Researcher: A tyrosine on one of the target's strands, with two arginines nearby, marks this site. The target is TnpB, an accessory protein of bacterial IS66 family insertion sequences, and the design is a 92-residue minibinder.

Target sequence: MIGLPAATRIYLAREPVDMRKGPDGLVAQVRASFTEDVFSGHVFVFLSRRLDRTKLLWWDRGGFVVLYKRLEAGRFRRPRVEADGQVVLSVAELHSLLEGIDLTHAPRAKLWSPRVA

Starting binder: MSELEREATAIYRQEGDFSRAEIYRSGLSERSLRAFARRARAIIEALGDPDAEVEEAEIRRDGRIVAYVLRVRSRSMAVFDALFELLERASR

The predicted pose of the binder on its target:
């Protein structure tokens, strides 16, 4: 799973986001939707209106990271919000939301050698 | 029977003056993967900067393309915006 510092919090946006937004659009959306600092290293999670796509945004050592996933079948389950407070996910809830995402695709330089098997 | 699971994922990372993205598509027909690759290539050609670097790979099983990987390094934010839009729309 994502290697997160111990103090990392995971915030879920209350409103759907247009998944066509690029990285700069997502940064703007965090500033519009959350009181937390977009540079904090906390993870900000967005869902599509159809609940079949997600984007995550976080600041990592001098740059933003965006992770995108689309479900091939089914839909994400939106956590219940019991008050007007922020929706904060546990690591277990994030893992459940993102089941099947393999982040080793992104960091492994050799994983995607152009060689044909 | 084990084909790769259908997957549409991307990870984007800012790295100083440029950015990188790795885009992965799997679990589609070879025709659909080739169509995705053509559209992605057209985006990079149309919106890319002269310094853009592109790496493409096909993952094959039993002689068939089962996944496509695209890695792009570019200063052009428009490229990444368009590639994410392409991935979001995905061929039907």

Modeller: That tyrosine is the target's Tyr68, and the arginines are Arg53 and Arg70. The binder's first strand pairs with the Tyr68 strand through backbone hydrogen bonds, while its second helix rests against the tyrosine. Every structure and outcome here is computed, not measured.

Researcher: On that helix, the binder's Glu88 forms a salt bridge with the target's Arg53. Suppose lysine were put in its place. What would happen to binding?

Modeller: It would probably weaken. The mutant has no reliable predicted pose. Plausibly, a positive charge is repelled by the arginines.

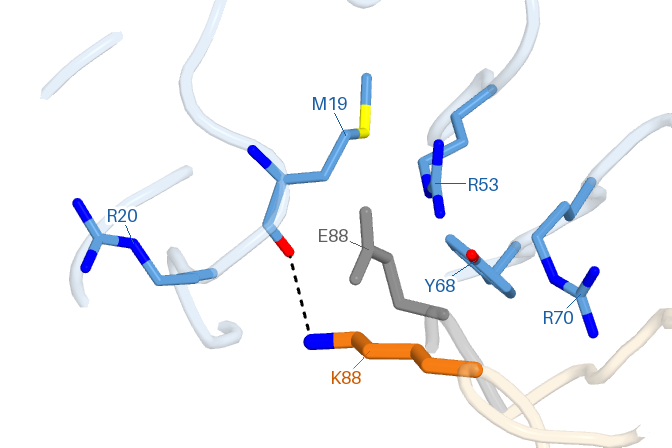
Lysine (orange) in place of the binder's Glu88 (gray), with target residues including Arg53 and Arg70 in blue. These views use one predicted model apiece and draw its polar contacts as dashes; a bond that most other predictions lack is treated as absent in the text.

Researcher: The binder's Arg71 has no steady target contact. How does isoleucine there affect the favourability of binding?

Modeller: It is predicted to be essentially unaffected. Isoleucine makes no steady contact either, so Arg71 stays.

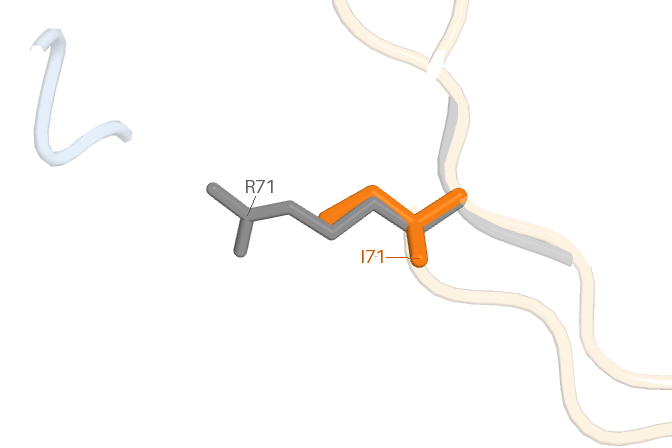
Isoleucine in place of Arg71, with no target residue near enough to draw.

Researcher: With threonine in place of the binder's Asp81, which grazes the target's Gly22, is binding tightened or loosened?

Modeller: Seemingly neither. Threonine packs against Gly22 and neighbouring helix residues gain contacts, but with no clear predicted benefit.

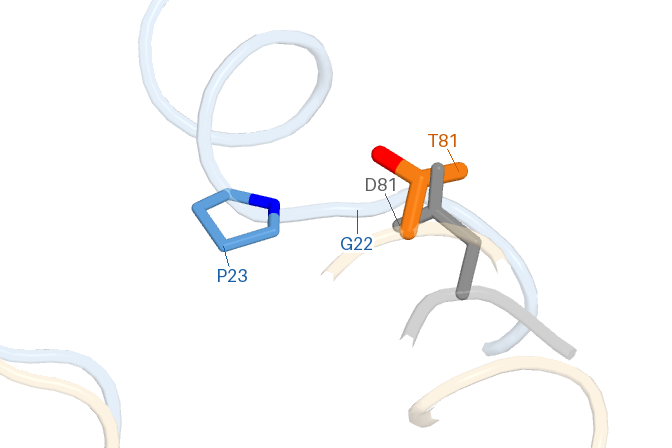
Threonine in place of Asp81, by the target's Gly22 and Pro23.

Researcher: Would aspartate in place of the binder's Glu88, the partner of Arg53, be expected to raise or lower binding?

Modeller: Raise it, most likely. Aspartate keeps the salt bridge and adds packing and a hydrogen bond with the target's Tyr68. Being one carbon shorter, it apparently positions the same charge to serve both partners. This becomes the best design so far.

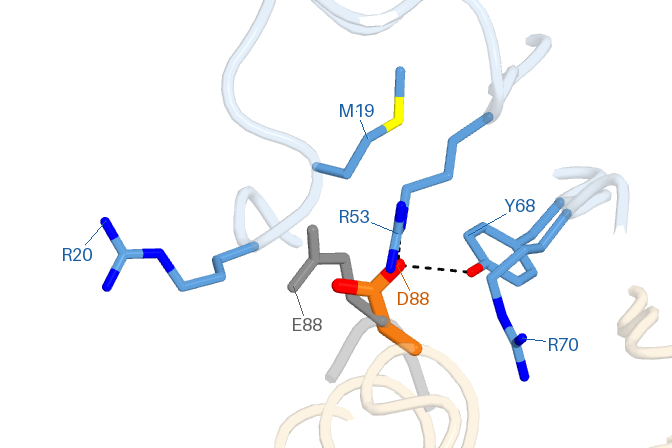
Aspartate in place of Glu88, with the target's Arg53, Tyr68 and Arg70.

Researcher: The binder's Leu87 packs against the target's Tyr68 and has a backbone hydrogen bond to Arg70. What would phenylalanine do there?

Modeller: Binding would probably weaken. The ring keeps both contacts and also leans on Arg70, so the contacts don't explain the decline. Leucine stays.

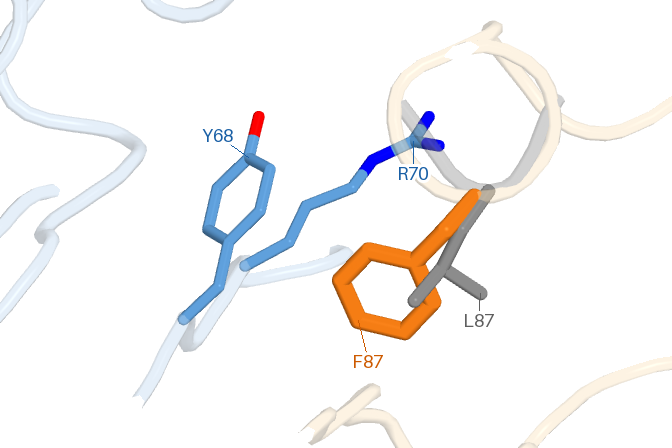
Phenylalanine in place of Leu87, by the target's Tyr68 and Arg70.

Researcher: Take isoleucine in place of the binder's Thr9, aspartate in place of Arg71 and glutamine in place of Met77. In the current model, these touch the target's Lys69 and Ile101, the Ala106 backbone, and Pro23, respectively. How is the favourability of binding affected?

Modeller: It goes up in the prediction, and all three carry forward. Ile9 packs against Ile101, Asp71 has no steady contact, and Gln77 only brushes Pro23. The binder shifts, linking its Arg6 to the target's Glu72 backbone and its Glu7 to Lys69. Isoleucine suits both a strand and a hydrophobic neighbour, but no single substitution can take the credit.

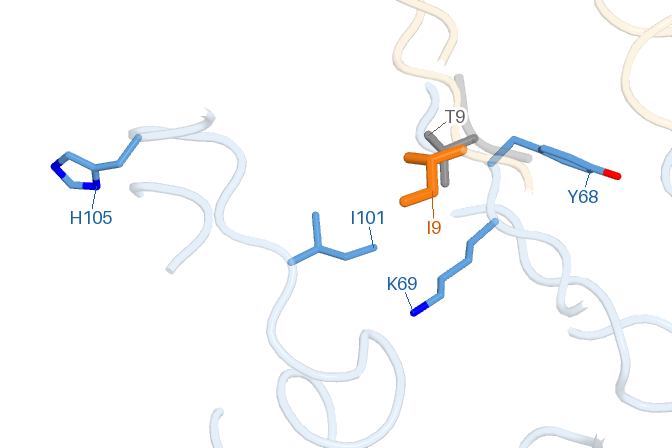
Isoleucine in place of Thr9, near the target's Lys69 and Ile101.

Researcher: The binder's Asp88 engages the target's Arg53, Tyr68 and Arg70. Does leucine there tighten or loosen binding?

Modeller: It loosens it greatly, by the look of it. In a shifted pose, leucine packs against the target's Met19, Arg20 and Tyr68. That evidently cannot replace the salt bridge and the hydrogen bond to the tyrosine.

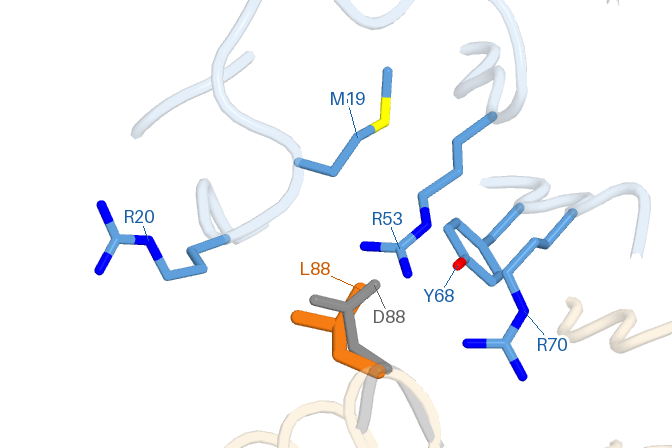
Leucine in place of Asp88, with the target's Met19, Arg20, Arg53 and Tyr68.

Researcher: The binder's Ile23 has no steady target contact. Against the best design so far, would phenylalanine raise or lower binding?

Modeller: Neither; binding would likely be unchanged. The pose moves, but the ring finds no lasting partner. Isoleucine stays.

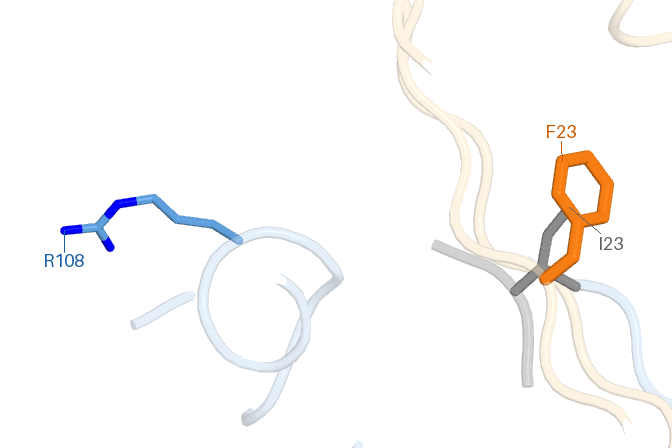
Phenylalanine in place of Ile23, near the target's Arg108.

Researcher: Suppose glutamate replaced the binder's Ala57, which packs against the target's Leu111, and leucine replaced Asp88, the partner of Arg53 and Tyr68. What would happen?

Modeller: Binding would probably weaken sharply. The binder docks differently, with Leu88 against the target's Ile2, Leu4 and Trp58, and Glu57 without a steady contact. Leu88 alone is already damaging, so this says little about glutamate.

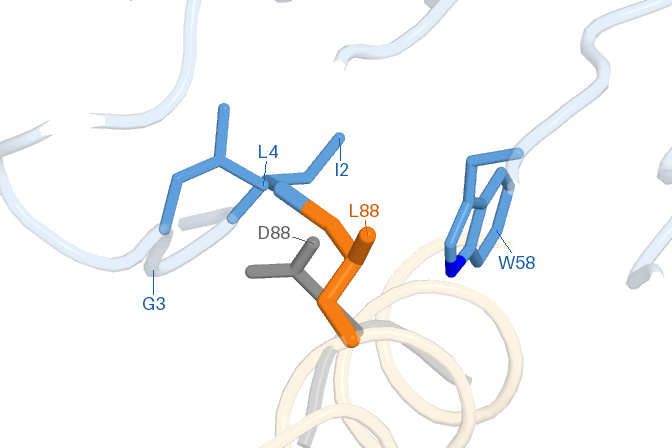
Leucine in place of Asp88, with the target's Ile2, Leu4 and Trp58.

Researcher: The binder's Ala8 pairs with the target's Arg70 backbone, while Phe84 and Leu87 pack against Tyr68. How do isoleucine in place of Ala8, leucine in place of Phe84 and aspartate in place of Leu87 affect binding?

Modeller: Its predicted favourability goes down steeply. Ile8 and Leu84 keep those contacts, and Asp87 gains a salt bridge with Arg70 and a hydrogen bond to Tyr68. But the pose shifts, and Asp88 loses its salt bridge and its own bond to Tyr68. The adjacent acids may compete, though the three substitutions cannot be separated.

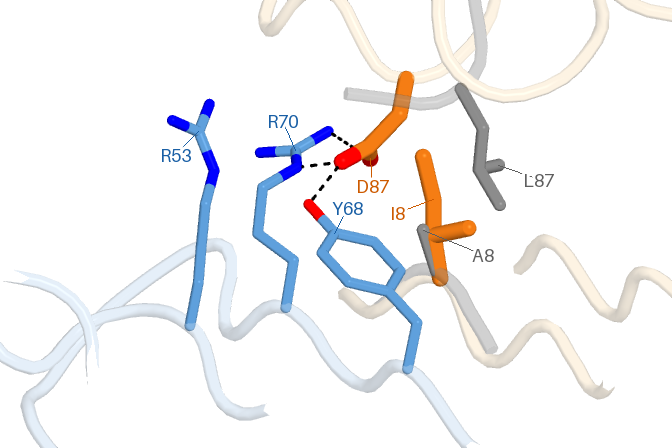
Aspartate in place of Leu87 and isoleucine in place of Ala8, with the target's Arg53, Tyr68 and Arg70.

Researcher: With glutamate in place of the binder's Asp71, which has no steady contact, is binding tightened or loosened?

Modeller: Seemingly neither. The longer acid only skims the target's Trp112, suggesting a peripheral position. Aspartate stays.

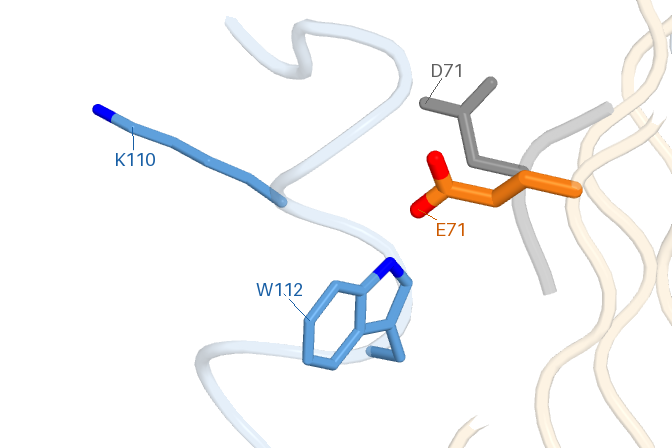
Glutamate in place of Asp71, near the target's Lys110 and Trp112.

Researcher: The binder's Ile11 packs against the target's Leu103, Arg13 bridges to Asp60 and rests on Val65, and Val54 has no steady contact. Would leucine in place of Ile11, alanine in place of Arg13 and glutamate in place of Val54 raise or lower binding?

Modeller: Lower it by a lot, most likely. No dependable pose emerges. Alanine cannot form the salt bridge, and leucine favours strands less than isoleucine does, but any of the three could contribute.

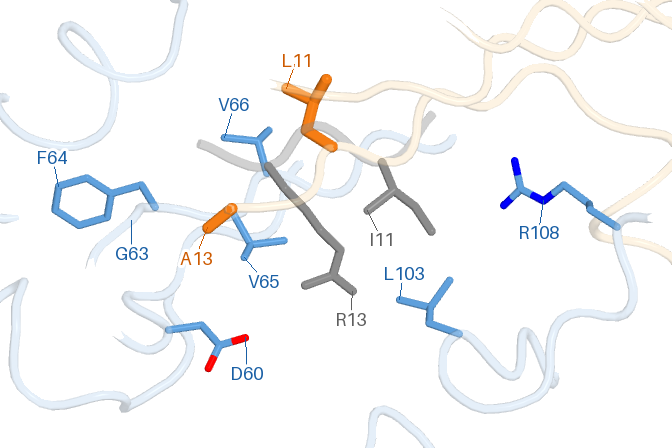
Leucine in place of Ile11 and alanine in place of Arg13, laid onto the earlier pose by the target's Asp60, Val65 and Leu103.

Researcher: The binder's Tyr12 packs against the target's Pro23 and Val66, and Glu56 grazes Leu111. Suppose they became valine and leucine, respectively?

Modeller: Probably little change in binding. Val12 loses the packing but keeps its backbone bond to Val66, while Leu56 pairs with the backbone of the target's Leu111 and Trp112. Gains and losses may cancel, and neither substitution is kept.

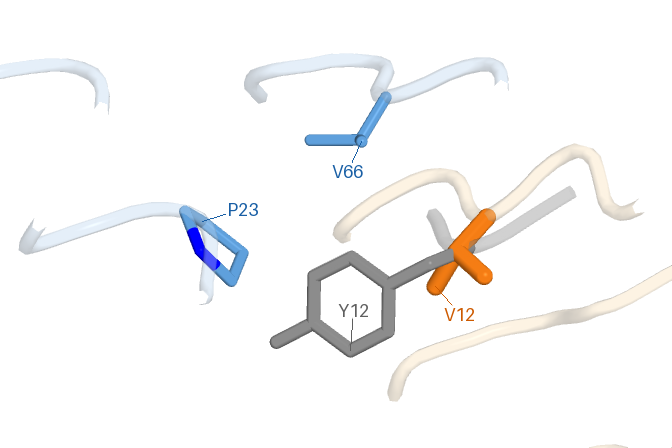
Valine in place of Tyr12, by the target's Pro23 and Val66.

Researcher: How is binding affected by leucine in place of the binder's Ala8, paired with Arg70, plus alanine in place of Asp88, the partner of Arg53 and Tyr68?

Modeller: Its computed favourability goes down. Leu8 adds packing against Tyr68 and Arg70, but Ala88 has no salt bridge, and the binder's Phe84 slips off Tyr68. The missing acid is the likelier cause, though it is not isolated here.

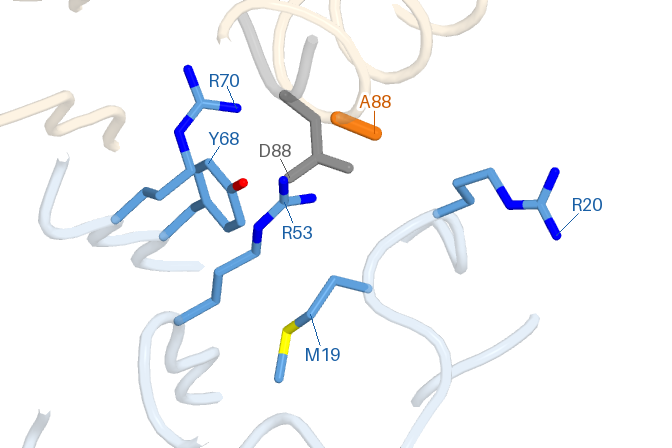
Alanine in place of Asp88, with the target's Arg20, Arg53 and Tyr68.

Researcher: The binder's Arg6 packs and pairs with the target's Glu72, Glu22 brushes Arg108, and Arg41 has no steady contact. With phenylalanine in place of Arg6 and lysine at the other two, is binding tightened or loosened?

Modeller: Loosened, by the look of it. Phe6 only skims the target's Lys69, Arg70 and Glu72, neither lysine finds a partner, and the binder's Glu7 trades Lys69 for Arg70. The ring seems to give little in return for the lost contacts, but the lysines may matter too.

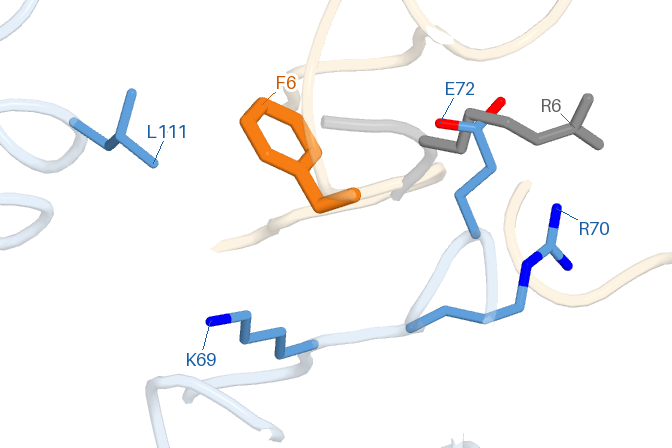
Phenylalanine in place of Arg6, near the target's Lys69, Arg70 and Glu72.

Researcher: Would tryptophan in place of the binder's Arg6, against Glu72, plus isoleucine in place of Tyr12, against Pro23 and Val66, raise or lower binding?

Modeller: Raise it, most likely, and both carry forward. Trp6 packs against the target's Lys69, Gly100 and Leu103 and hydrogen bonds to the Gly100 backbone. Ile12 keeps only its backbone bond to Val66. The binder's Glu5 and Glu7 now pair with the target's Glu72 and Arg70. Tryptophan offers a broad ring and a hydrogen bond donor that phenylalanine lacks, which may help, but the gain belongs to the pair.

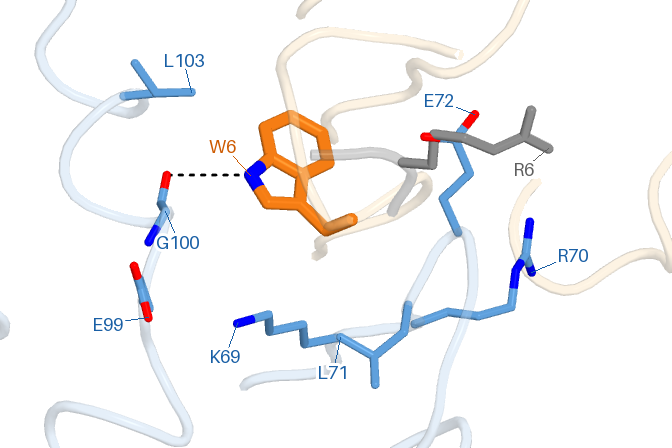
Tryptophan in place of Arg6, with the target's Lys69, Gly100 and Leu103.

Researcher: Suppose arginine replaced the binder's Trp6, against Gly100 and Leu103, and leucine replaced Asp88, which now bridges to both Arg53 and Arg70. What would happen?

Modeller: Binding would probably weaken greatly. Arg6 returns to Glu72, the new backbone pairing is lost, and Leu88 packs against Arg20 and Tyr68 without salt bridges. Both substitutions may contribute.

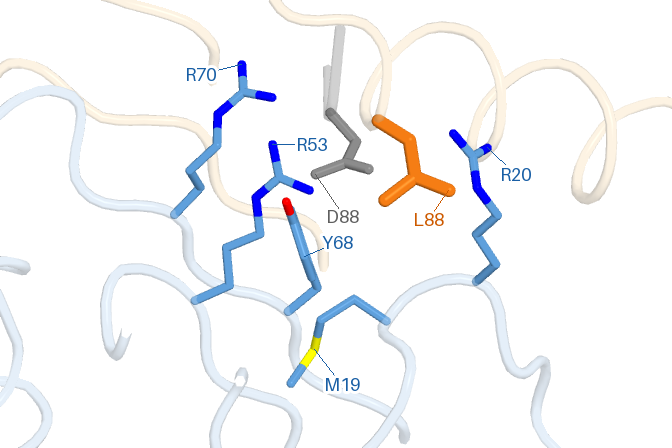
Leucine in place of Asp88, with the target's Arg20, Arg53, Tyr68 and Arg70.

Researcher: How is binding affected by isoleucine in place of the binder's Pro50, which has no steady contact, plus methionine in place of Asp88, between the arginines?

Modeller: Its predicted favourability goes down. Ile50 reaches the target's Arg115 and Met88 packs against Met19 and Tyr68, but the salt bridges at 88 disappear. Again, packing seems a poor exchange for charge, although Ile50 may play a part.

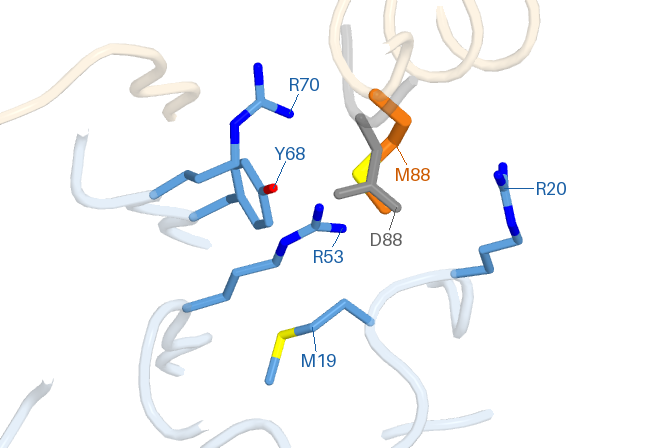
Methionine in place of Asp88, with the target's Met19, Arg53, Tyr68 and Arg70.

Researcher: Which design is best overall?

Modeller: The one carrying Trp6, Ile9, Ile12, Asp71, Gln77 and Asp88. It is predicted to bind far better than the start, with a confidently modelled interface.

Final binder: MSELEWEAIAIIRQEGDFSRAEIYRSGLSERSLRAFARRARAIIEALGDPDAEVEEAEIRRDGRIVAYVLDVRSRSQAVFDALFELLDRASR

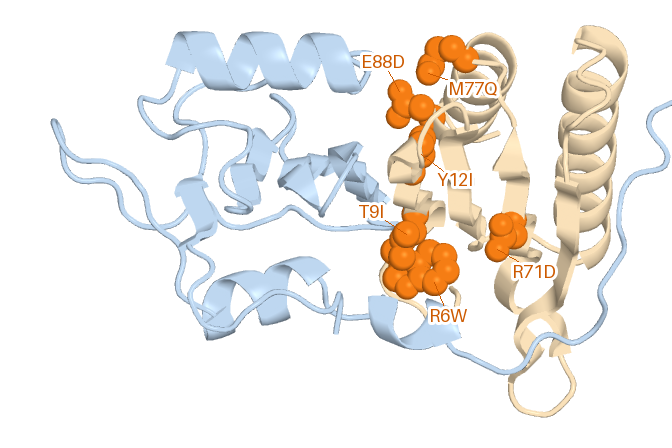
The final complex, with the target pale blue, the binder pale orange and the changed side chains as orange spheres.

Researcher: What does this target want from a binder?

Modeller: The predictions favour backbone pairing from binder positions 5 to 14 along the target's Phe64 to Glu72. That stretch carries tryptophan at 6 against Gly100 and Leu103, isoleucines at 9 and 11 against Ile101 and Leu67, and arginine at 13 facing Asp60, though none of these is tested alone. On the helix, they favour Phe84 and Leu87 against Tyr68 and, most clearly, a short acid at 88 that reaches Arg53, Arg70 and Tyr68. Binder positions 23, 71 and 81 tolerate the substitutions tried. The predictions argue against phenylalanine at 87 and against a positive or nonpolar side chain at 88, even where it adds packing.